Mutating a nanobody against HypA

The target is the hydrogenase maturation factor HypA from Sulfobacillus thermosulfidooxidans.

Target sequence: MHELSLAIPISEYVLQESQGRNVEEIVLDVGMLSGIVPDALDLALQVVLQGTCAEEARITYEWQDGEGQCRFCNTRFPMKDVLDVCPGCGQMGAKILSGTQIRLTGLRFSPRRDTSQGEKPSTPMASNNPLQG

Starting nanobody, numbered sequentially along its chain: QVQLVESGGGLVQPGGRLRLSCAASGFTFSILEMQWYRQSPGTERELVAAISIRSGATDYGDSVKGRFTISRDNAKTTVYLEMNSLKPEDTATYYCSAELRYSRYWGRGTQVTVSS

In silico complex, binder last:
């Protein structure tokens, strides 16, 4: 199954990066032109992750437009479907430049029951803001 | 929504320099460490540099020591990679990563091409 062949390497990467922590959420960045069907990939990931520290993880999909270049007029344009027409000349079948891939872009882990995160509540989170903006 | 956005990639000649930026936004918890990874087609993703946000301590991959410098600007929530003495072997997609206590995130990457 195609989705199973995607799920195996994704799950290996998830488990490697989790380092044994319980995974609550897996965030996947998915190109619109990838042909991925979320329901099928969800099922494949459930199968592959069963019995692992990520077996109950929620899968979140973040979709990205593809980019194509018209074969006739060379216009580059965003694409959501491989059959999208060129806005410059109306031709179909643009060359696909990007938007066919799926990537792991986020993991969220279960907090422990203890309070080992951020000792020193007096300064940690608020004053140690992520790089301060 | 949490985002890591890389920029500053491009085409450069051997011996040239580039500066990559990674802007972090949407984080509600402290980032503990930021990293740069790179990947060429057909290879495994490789750690290039890391910086502890709290201490400023840095670490580098062996192939880039002495040529690359990671730094941070906490006021802009941005991490930089200064790349000097670039070689064709440095050609790759460069990815920013953020490590937090309970999560880990990766950006979409920026392409660096070193070609004569």
């Amino acid at each position: 199954m195609h989705e199973l062949s995607l799920a195996i390497p994704i799950s290996e990467y998830v488990l490697q990066e989790s380092q044994g922590r319980n995974v609550e959420e897996i965030v996947l960045d998915v190109g619109m032109l990838s042909g991925i069907v979320p329901d099928a990939l969800d099922l494949a990931l459930q199968v592959v992750l069963q019995g692992t520290c990520a077996e109950e993880a929620r899968i979140t999909y973040e979709w990205q437009d593809g980019e194509g270049q018209c074969r006739f007029c060379n216009t580059r344009f965003p694409m959501k479907d491989v059959l999208d027409v060129c806005p410059g000349c109306g031709q179909m079948g643009a060359k696909i430049l990007s938007g066919t891939q799926i990537r792991l872009t986020g993991l969220r882990f279960s907090p422990r029951r203890d309070t080992s995160q951020g000792e020193k509540p007096s300064t940690p989170m608020a004053s140690n803001n992520p790089l301060q903006g | 929504q949490v985002q890591l956005v890389e920029s500053g990639g491009g085409l450069v000649q051997p011996g040239g320099r580039l500066r990559l930026s990674c802007a972090a936004s949407g984080f509600t918890f402290s980032i503990l460490e930021m990293q740069w990874y790179r990947q060429s087609p057909g290879t495994e993703r490789e750690l290039v540099a890391a910086i502890s946000i709290r201490s400023g301590a840095t670490d580098y991959g062996d192939s880039v020591k002495g040529r690359f410098t990671i730094s941070r600007d906490n006021a802009k929530t941005t991490v930089y990679l200064e790349m000097n003495s670039l070689k064709p072997e440095d050609t790759a997609t460069y990815y920013c990563s953020a490590e937090l206590r309970y999560s880990r995130y990766w950006g979409r990457g920026t392409q660096v091409t070193v070609s004569s």

All structures and outcomes here come from computational prediction, and none is measured in an experiment.

The first step mutates the nanobody's CDR3 with S103T, and the variant ranks far worse than the starting design. S103 lies lightly against target L107, R108 and F109, which belong to a β-strand. With threonine there, the model can no longer place the nanobody reliably. Threonine keeps the hydroxyl and adds only a methyl branch, so the likely reading is that there is little spare room beside this strand. The starting sequence remains the working design.

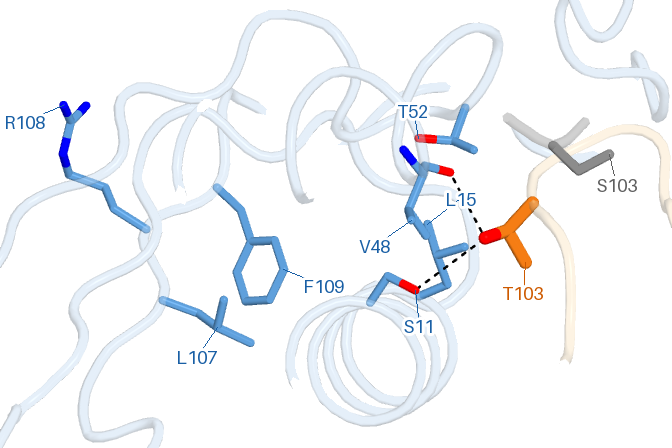
S103T beside target L107, R108 and F109, with the old side chain in gray, the new one in orange and target residues in blue. In every panel, a dashed line is a polar contact in that particular model; the text counts only contacts that most of the models share.

Step two combines S30R in CDR1 with Y105W in CDR3, giving a much poorer predicted binder. Nanobody S30 only grazes P124, M125 and P130 in the target's C-terminal tail, while Y105 rests against target G106 in the strand. Both replacements add bulk, and arginine adds a charge. The variant has no dependable placement, and either mutation could be responsible.

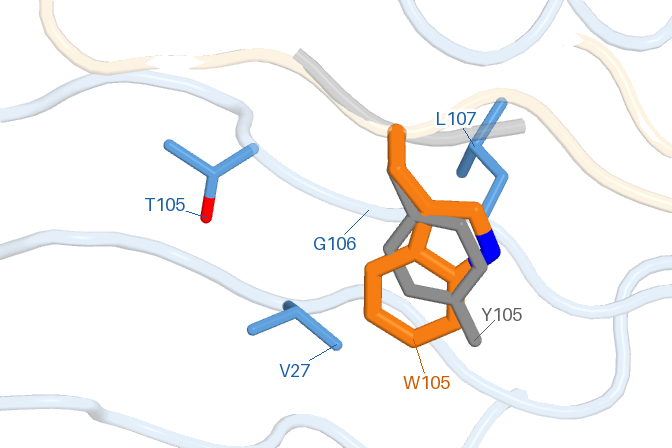
Y105W near target T105, G106 and L107, overlaid on the earlier pose.

Next come I53V in CDR2 and Y105R in CDR3. Together they are predicted to destabilize the complex severely, leaving its arrangement uncertain. Valine shortens a side chain that touches target L131, and arginine replaces the ring over target G106 with a flexible, charged chain. Having no side chain, glycine leaves a flat patch that often suits an aromatic ring. Losing that fit may matter, but the two effects cannot be separated.

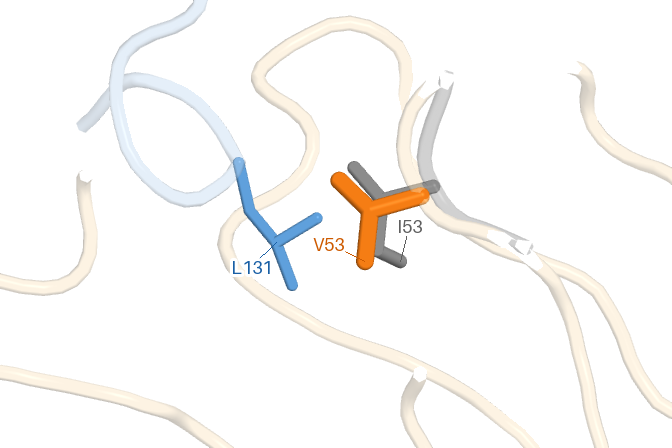
I53V next to target L131, overlaid on the earlier pose.

Step four pairs M34T in CDR1 with R104H in CDR3, and it ranks far below the working design. Nanobody M34 makes hydrophobic contact with target L131. Nanobody R104 forms a salt bridge with target E17, on a helix, and a main-chain hydrogen bond with target L107. Threonine is shorter and more polar than methionine, and histidine lacks arginine's reach and dependable charge. No convincing complex emerges to show which change matters.

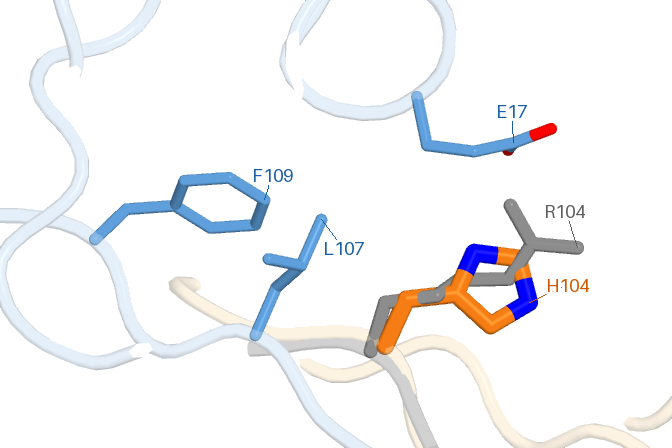
R104H among target E17, L107 and F109, overlaid on the earlier pose.

With S30D alone, in CDR1, the ranking is essentially unchanged. The serine's slight contact with the target's tail disappears, the aspartate finds no lasting partner, and the nanobody settles somewhat differently. That contact apparently contributes little. The mutation is not kept.

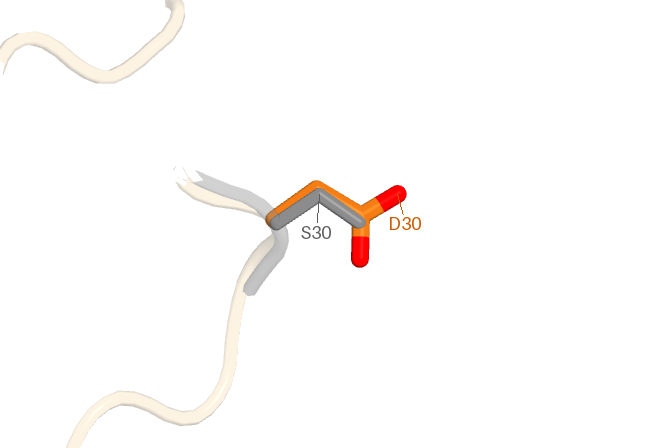
S30D with the old nanobody overlaid on the new pose and no target residue close enough to draw.

Step six, F27M in CDR1, yields a far poorer predicted binder. Nanobody F27 sits against target P130, a common pairing of aromatic ring and proline, and with methionine the model cannot settle on a binding mode. Losing that pairing is one explanation. A phenylalanine here also commonly supports the fold of CDR1, so the damage could lie within the nanobody.

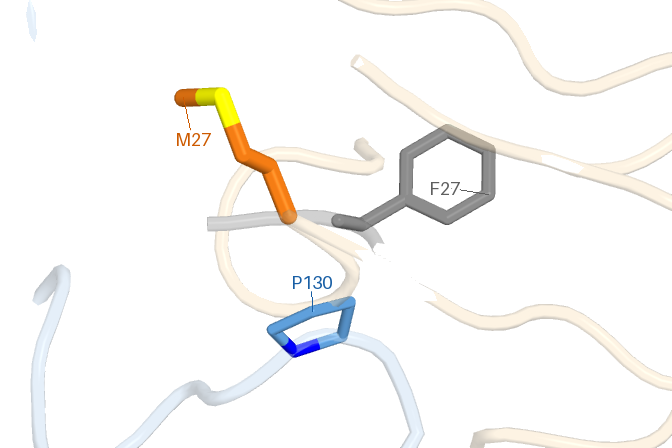
F27M beside target P130, overlaid on the earlier pose.

Step seven returns to CDR3 with Y102V, which is predicted to destabilize the complex greatly. Nanobody Y102 hydrogen-bonds through its backbone to that of target F109 and leans against P111, in the loop just beyond the strand. The valine variant cannot be positioned reliably. It lacks the ring and branches at the β-carbon, right next to the bonded backbone, and either difference might be costly.

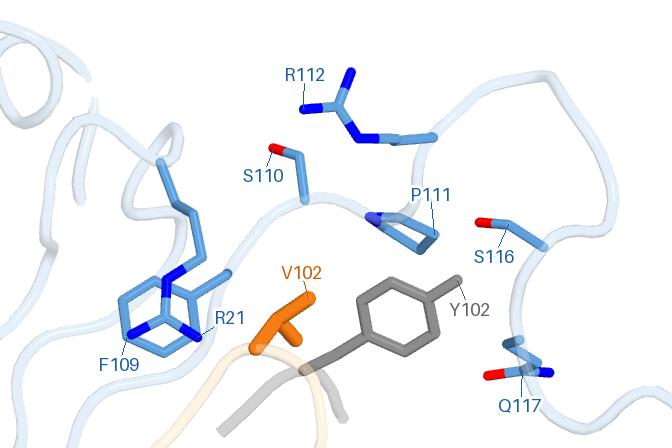
Y102V near target F109, S110, P111 and R112, overlaid on the earlier pose.

Step eight introduces Y102N and R104I, both in CDR3, and the pair ranks better. The nanobody moves on the target but keeps its main-chain hydrogen bonds from 102 to target F109 and from 104 to target L107. N102 gives up the contact with target P111 and gains a hydrogen bond, involving backbone, to target E119. I104 loses the salt bridge to target E17 and instead presses against the ring of F109. Isoleucine is hydrophobic and favors strand geometry, so it plausibly suits this spot, although neither mutation can take the credit alone. The salt bridge and the tyrosine ring are evidently dispensable in this combination. This variant becomes the working design.

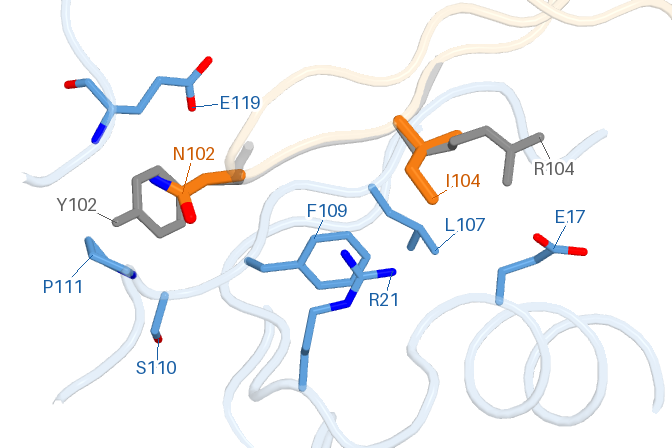
Y102N and R104I with target E17, L107, F109, P111 and E119.

Step nine changes the same two positions with N102H and I104V, and the result ranks far worse. Histidine puts a ring in place of the small amide beside target F109 and E119, while valine removes a carbon from the side chain touching F109. These modest changes leave no trustworthy picture of the complex. A poorer fit at either position could account for it.

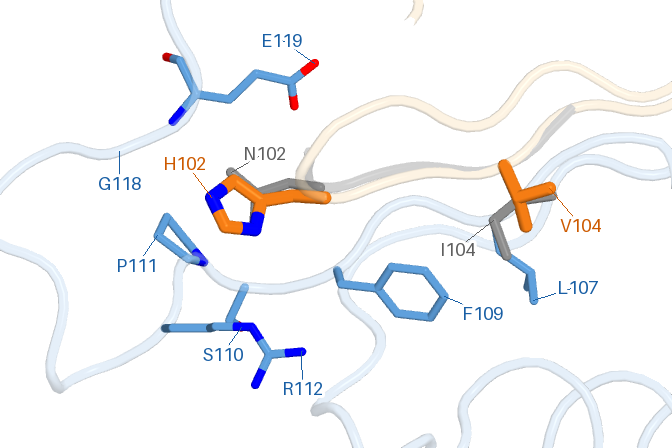
N102H and I104V near target L107, F109, P111 and E119, overlaid on the earlier pose.

R101K, in CDR3, makes no appreciable difference to the ranking. Nanobody R101 touches target E119 in the working design. Lysine keeps the positive charge but holds no consistent contact, and the nanobody repositions. The arginine's contact therefore seems to be worth little, and the working design stays as it is.

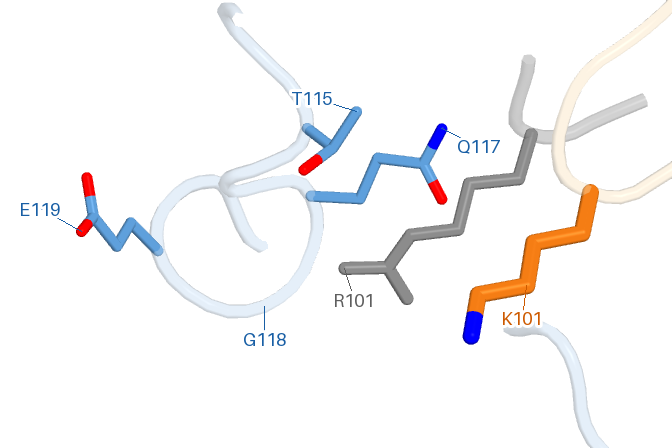
R101K near target T115, Q117, G118 and E119.

Step eleven is F29L in CDR1, and it ranks about level with the working design. Nanobody F29, which began against target M125, now lies against E119. Leucine loses that contact as the complex rearranges. A change of partner followed by a harmless loss suggests that the target's tail is only loosely engaged here. F29 is retained.

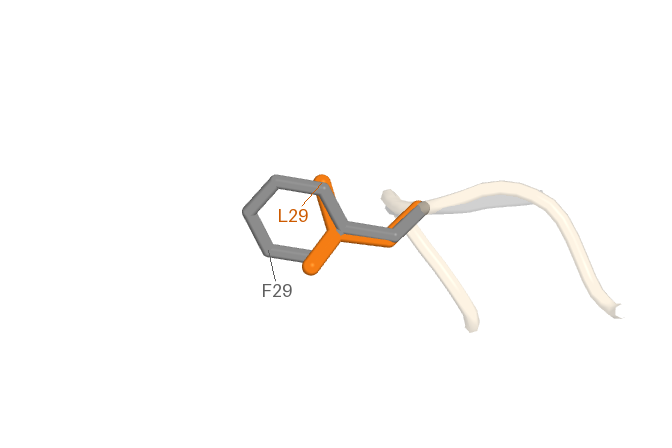
F29L with the old nanobody overlaid on the new pose and no target residue within drawing range.

Step twelve brings together F29P in CDR1 and R101Y in CDR3, producing a poorer predicted binder. Both positions lose contact with target E119: P29 has no regular partner, and Y101 just brushes target R112. In the altered pose, framework R45 gains packing against target Y13, without rescuing the result. Since each E119 contact could be lost singly at no clear cost, the penalty may come from losing them together, from proline constraining CDR1, or from removing the charge at 101.

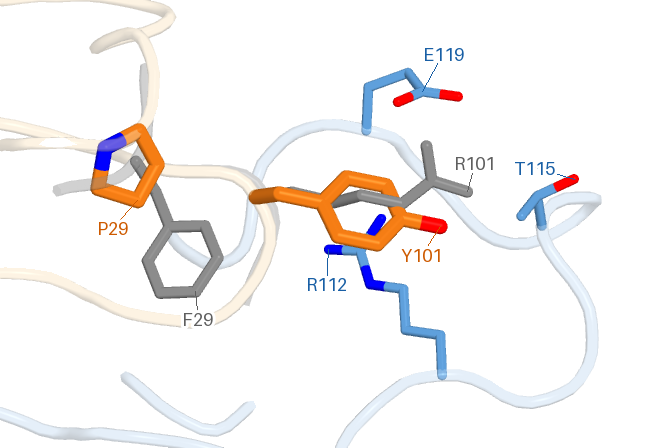
F29P and R101Y with target R112, T115 and E119, the old nanobody overlaid on the new pose.

Step thirteen makes the single CDR3 mutation N102I, which ranks far worse. Where asparagine supports hydrogen bonds to target F109 and E119, isoleucine leaves the nanobody without a well-defined position. Valine fared similarly here in the starting design. Because tyrosine and asparagine are both accommodated, size and a polar group are imperfect guides alone; the plausible problem is a nonpolar, β-branched side chain at the end of the paired strand.

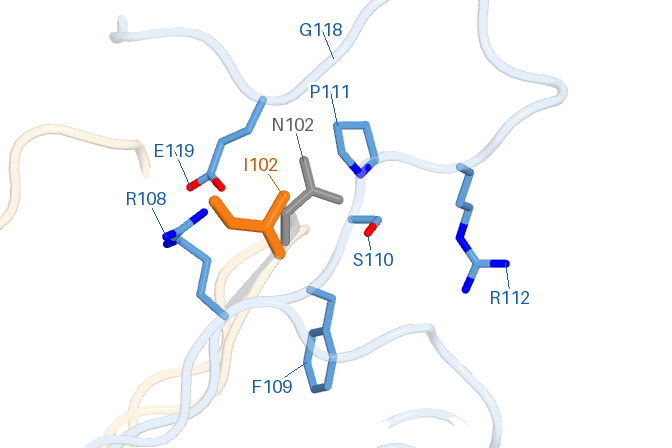
N102I near target F109, S110, P111 and E119, overlaid on the earlier pose.

Step fourteen, S103A in CDR3, is predicted to stabilize the complex. Serine and alanine both sit against target R108, and the nanobody adjusts its position, so no new partner for this residue explains the gain. Removing the hydroxyl may let the strands fit more closely or avoid burying a polar group. That would agree with the poor showing of the larger threonine. The alanine joins N102 and I104 in the working design.

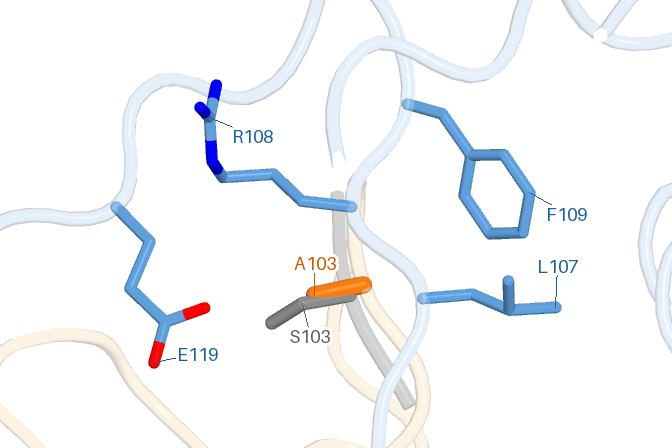
S103A with target L107, R108, F109 and E119.

Step fifteen applies A103N and I104R in CDR3, and the variant is a much poorer predicted binder. Asparagine puts a larger, polar group against target R108, and arginine removes the isoleucine that meets target F109. The placement of the nanobody becomes unreliable. Arginine was accommodated at 104 in the starting design, which casts some suspicion on crowding at 103, but this pair does not isolate it.

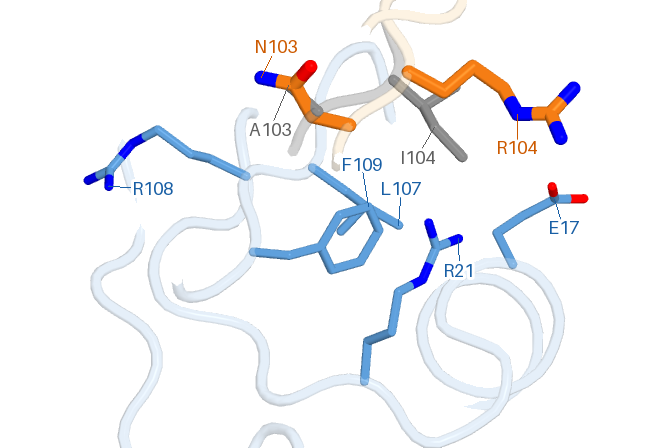
A103N and I104R near target E17, L107, R108 and F109, overlaid on the earlier pose.

Step sixteen combines R54L in CDR2 with I104M in CDR3. It ranks far worse, although the complex can still be modelled, in a different pose. Position 54 has no persistent target contact as arginine or leucine. Nanobody M104 keeps the main-chain bond to target L107 but loses the packing against F109. This points toward isoleucine's shape mattering beyond its hydrophobicity, though an indirect effect of R54L remains possible.

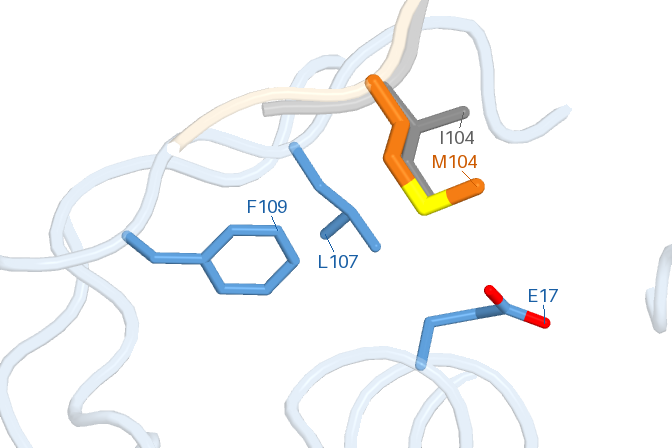
I104M near target E17, L107 and F109, with the old nanobody overlaid on the new pose.

Step seventeen makes N102T and Y105H in CDR3, which together are predicted to destabilize the complex sharply. In the working design, N102 bonds to the backbone of target F109 and now touches P111, while Y105 covers target G106. The variant yields no credible arrangement. Threonine is β-branched, like valine and isoleucine, and histidine offers a smaller, more polar ring than tyrosine, so both mutations are suspects.

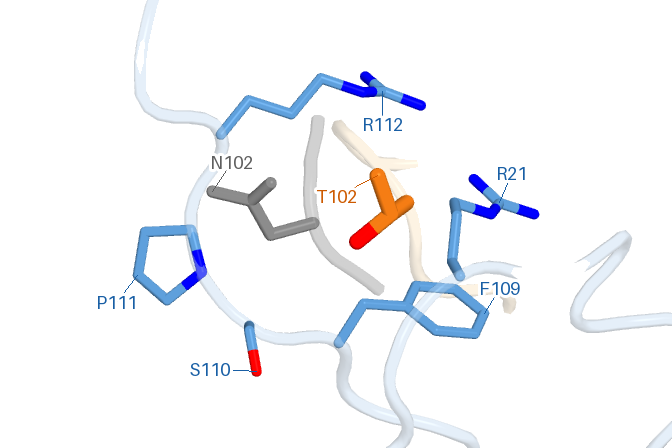
N102T near target F109, S110, P111 and R112, overlaid on the earlier pose.

The best design is the one from step fourteen, carrying Y102N, S103A and R104I. It ranks far better than the start, and its interface is predicted with moderate confidence.

Final sequence: QVQLVESGGGLVQPGGRLRLSCAASGFTFSILEMQWYRQSPGTERELVAAISIRSGATDYGDSVKGRFTISRDNAKTTVYLEMNSLKPEDTATYYCSAELRNAIYWGRGTQVTVSS

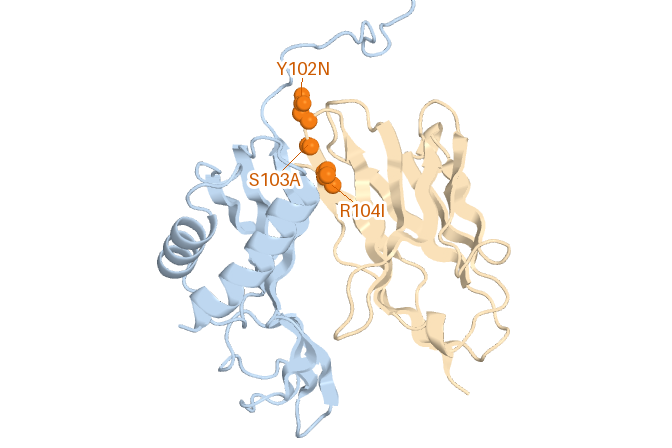
The whole final complex, with the target in pale blue, the nanobody in pale orange and the side chains that differ from the start as orange spheres.

The predictions favor a binder that runs along HypA's strand from R103 to F109, with main-chain hydrogen bonds from nanobody 102, 104 and 106 to target F109, L107 and T105. Along that stretch they prefer asparagine at 102 beside target P111, a small alanine at 103 against target R108, and isoleucine at 104 against target F109. Tyrosine at 105 over target G106 is worth keeping, although its unsuccessful replacements all came with a second mutation.

The nanobody's framework supplies the rest of the modelled interface, and its residues are never varied in these steps. W106 lies across target E17 and L104 to L107, G107 hydrogen-bonds to target R103, and R45 meets target Y13. Nanobody R108 forms a salt bridge with target D29 and touches Q64, while sitting close to the like charge of target R103.

The predictions argue against β-branched residues at nanobody 102, anything larger than serine at 103 and, less certainly, substitutes for isoleucine at 104. The early contacts with the target's tail are absent from the final interface and look like a weak foundation, though F27 is best left alone given the result with methionine. What the models reward most consistently is backbone pairing with the target strand, supported by side chains that fit closely along it.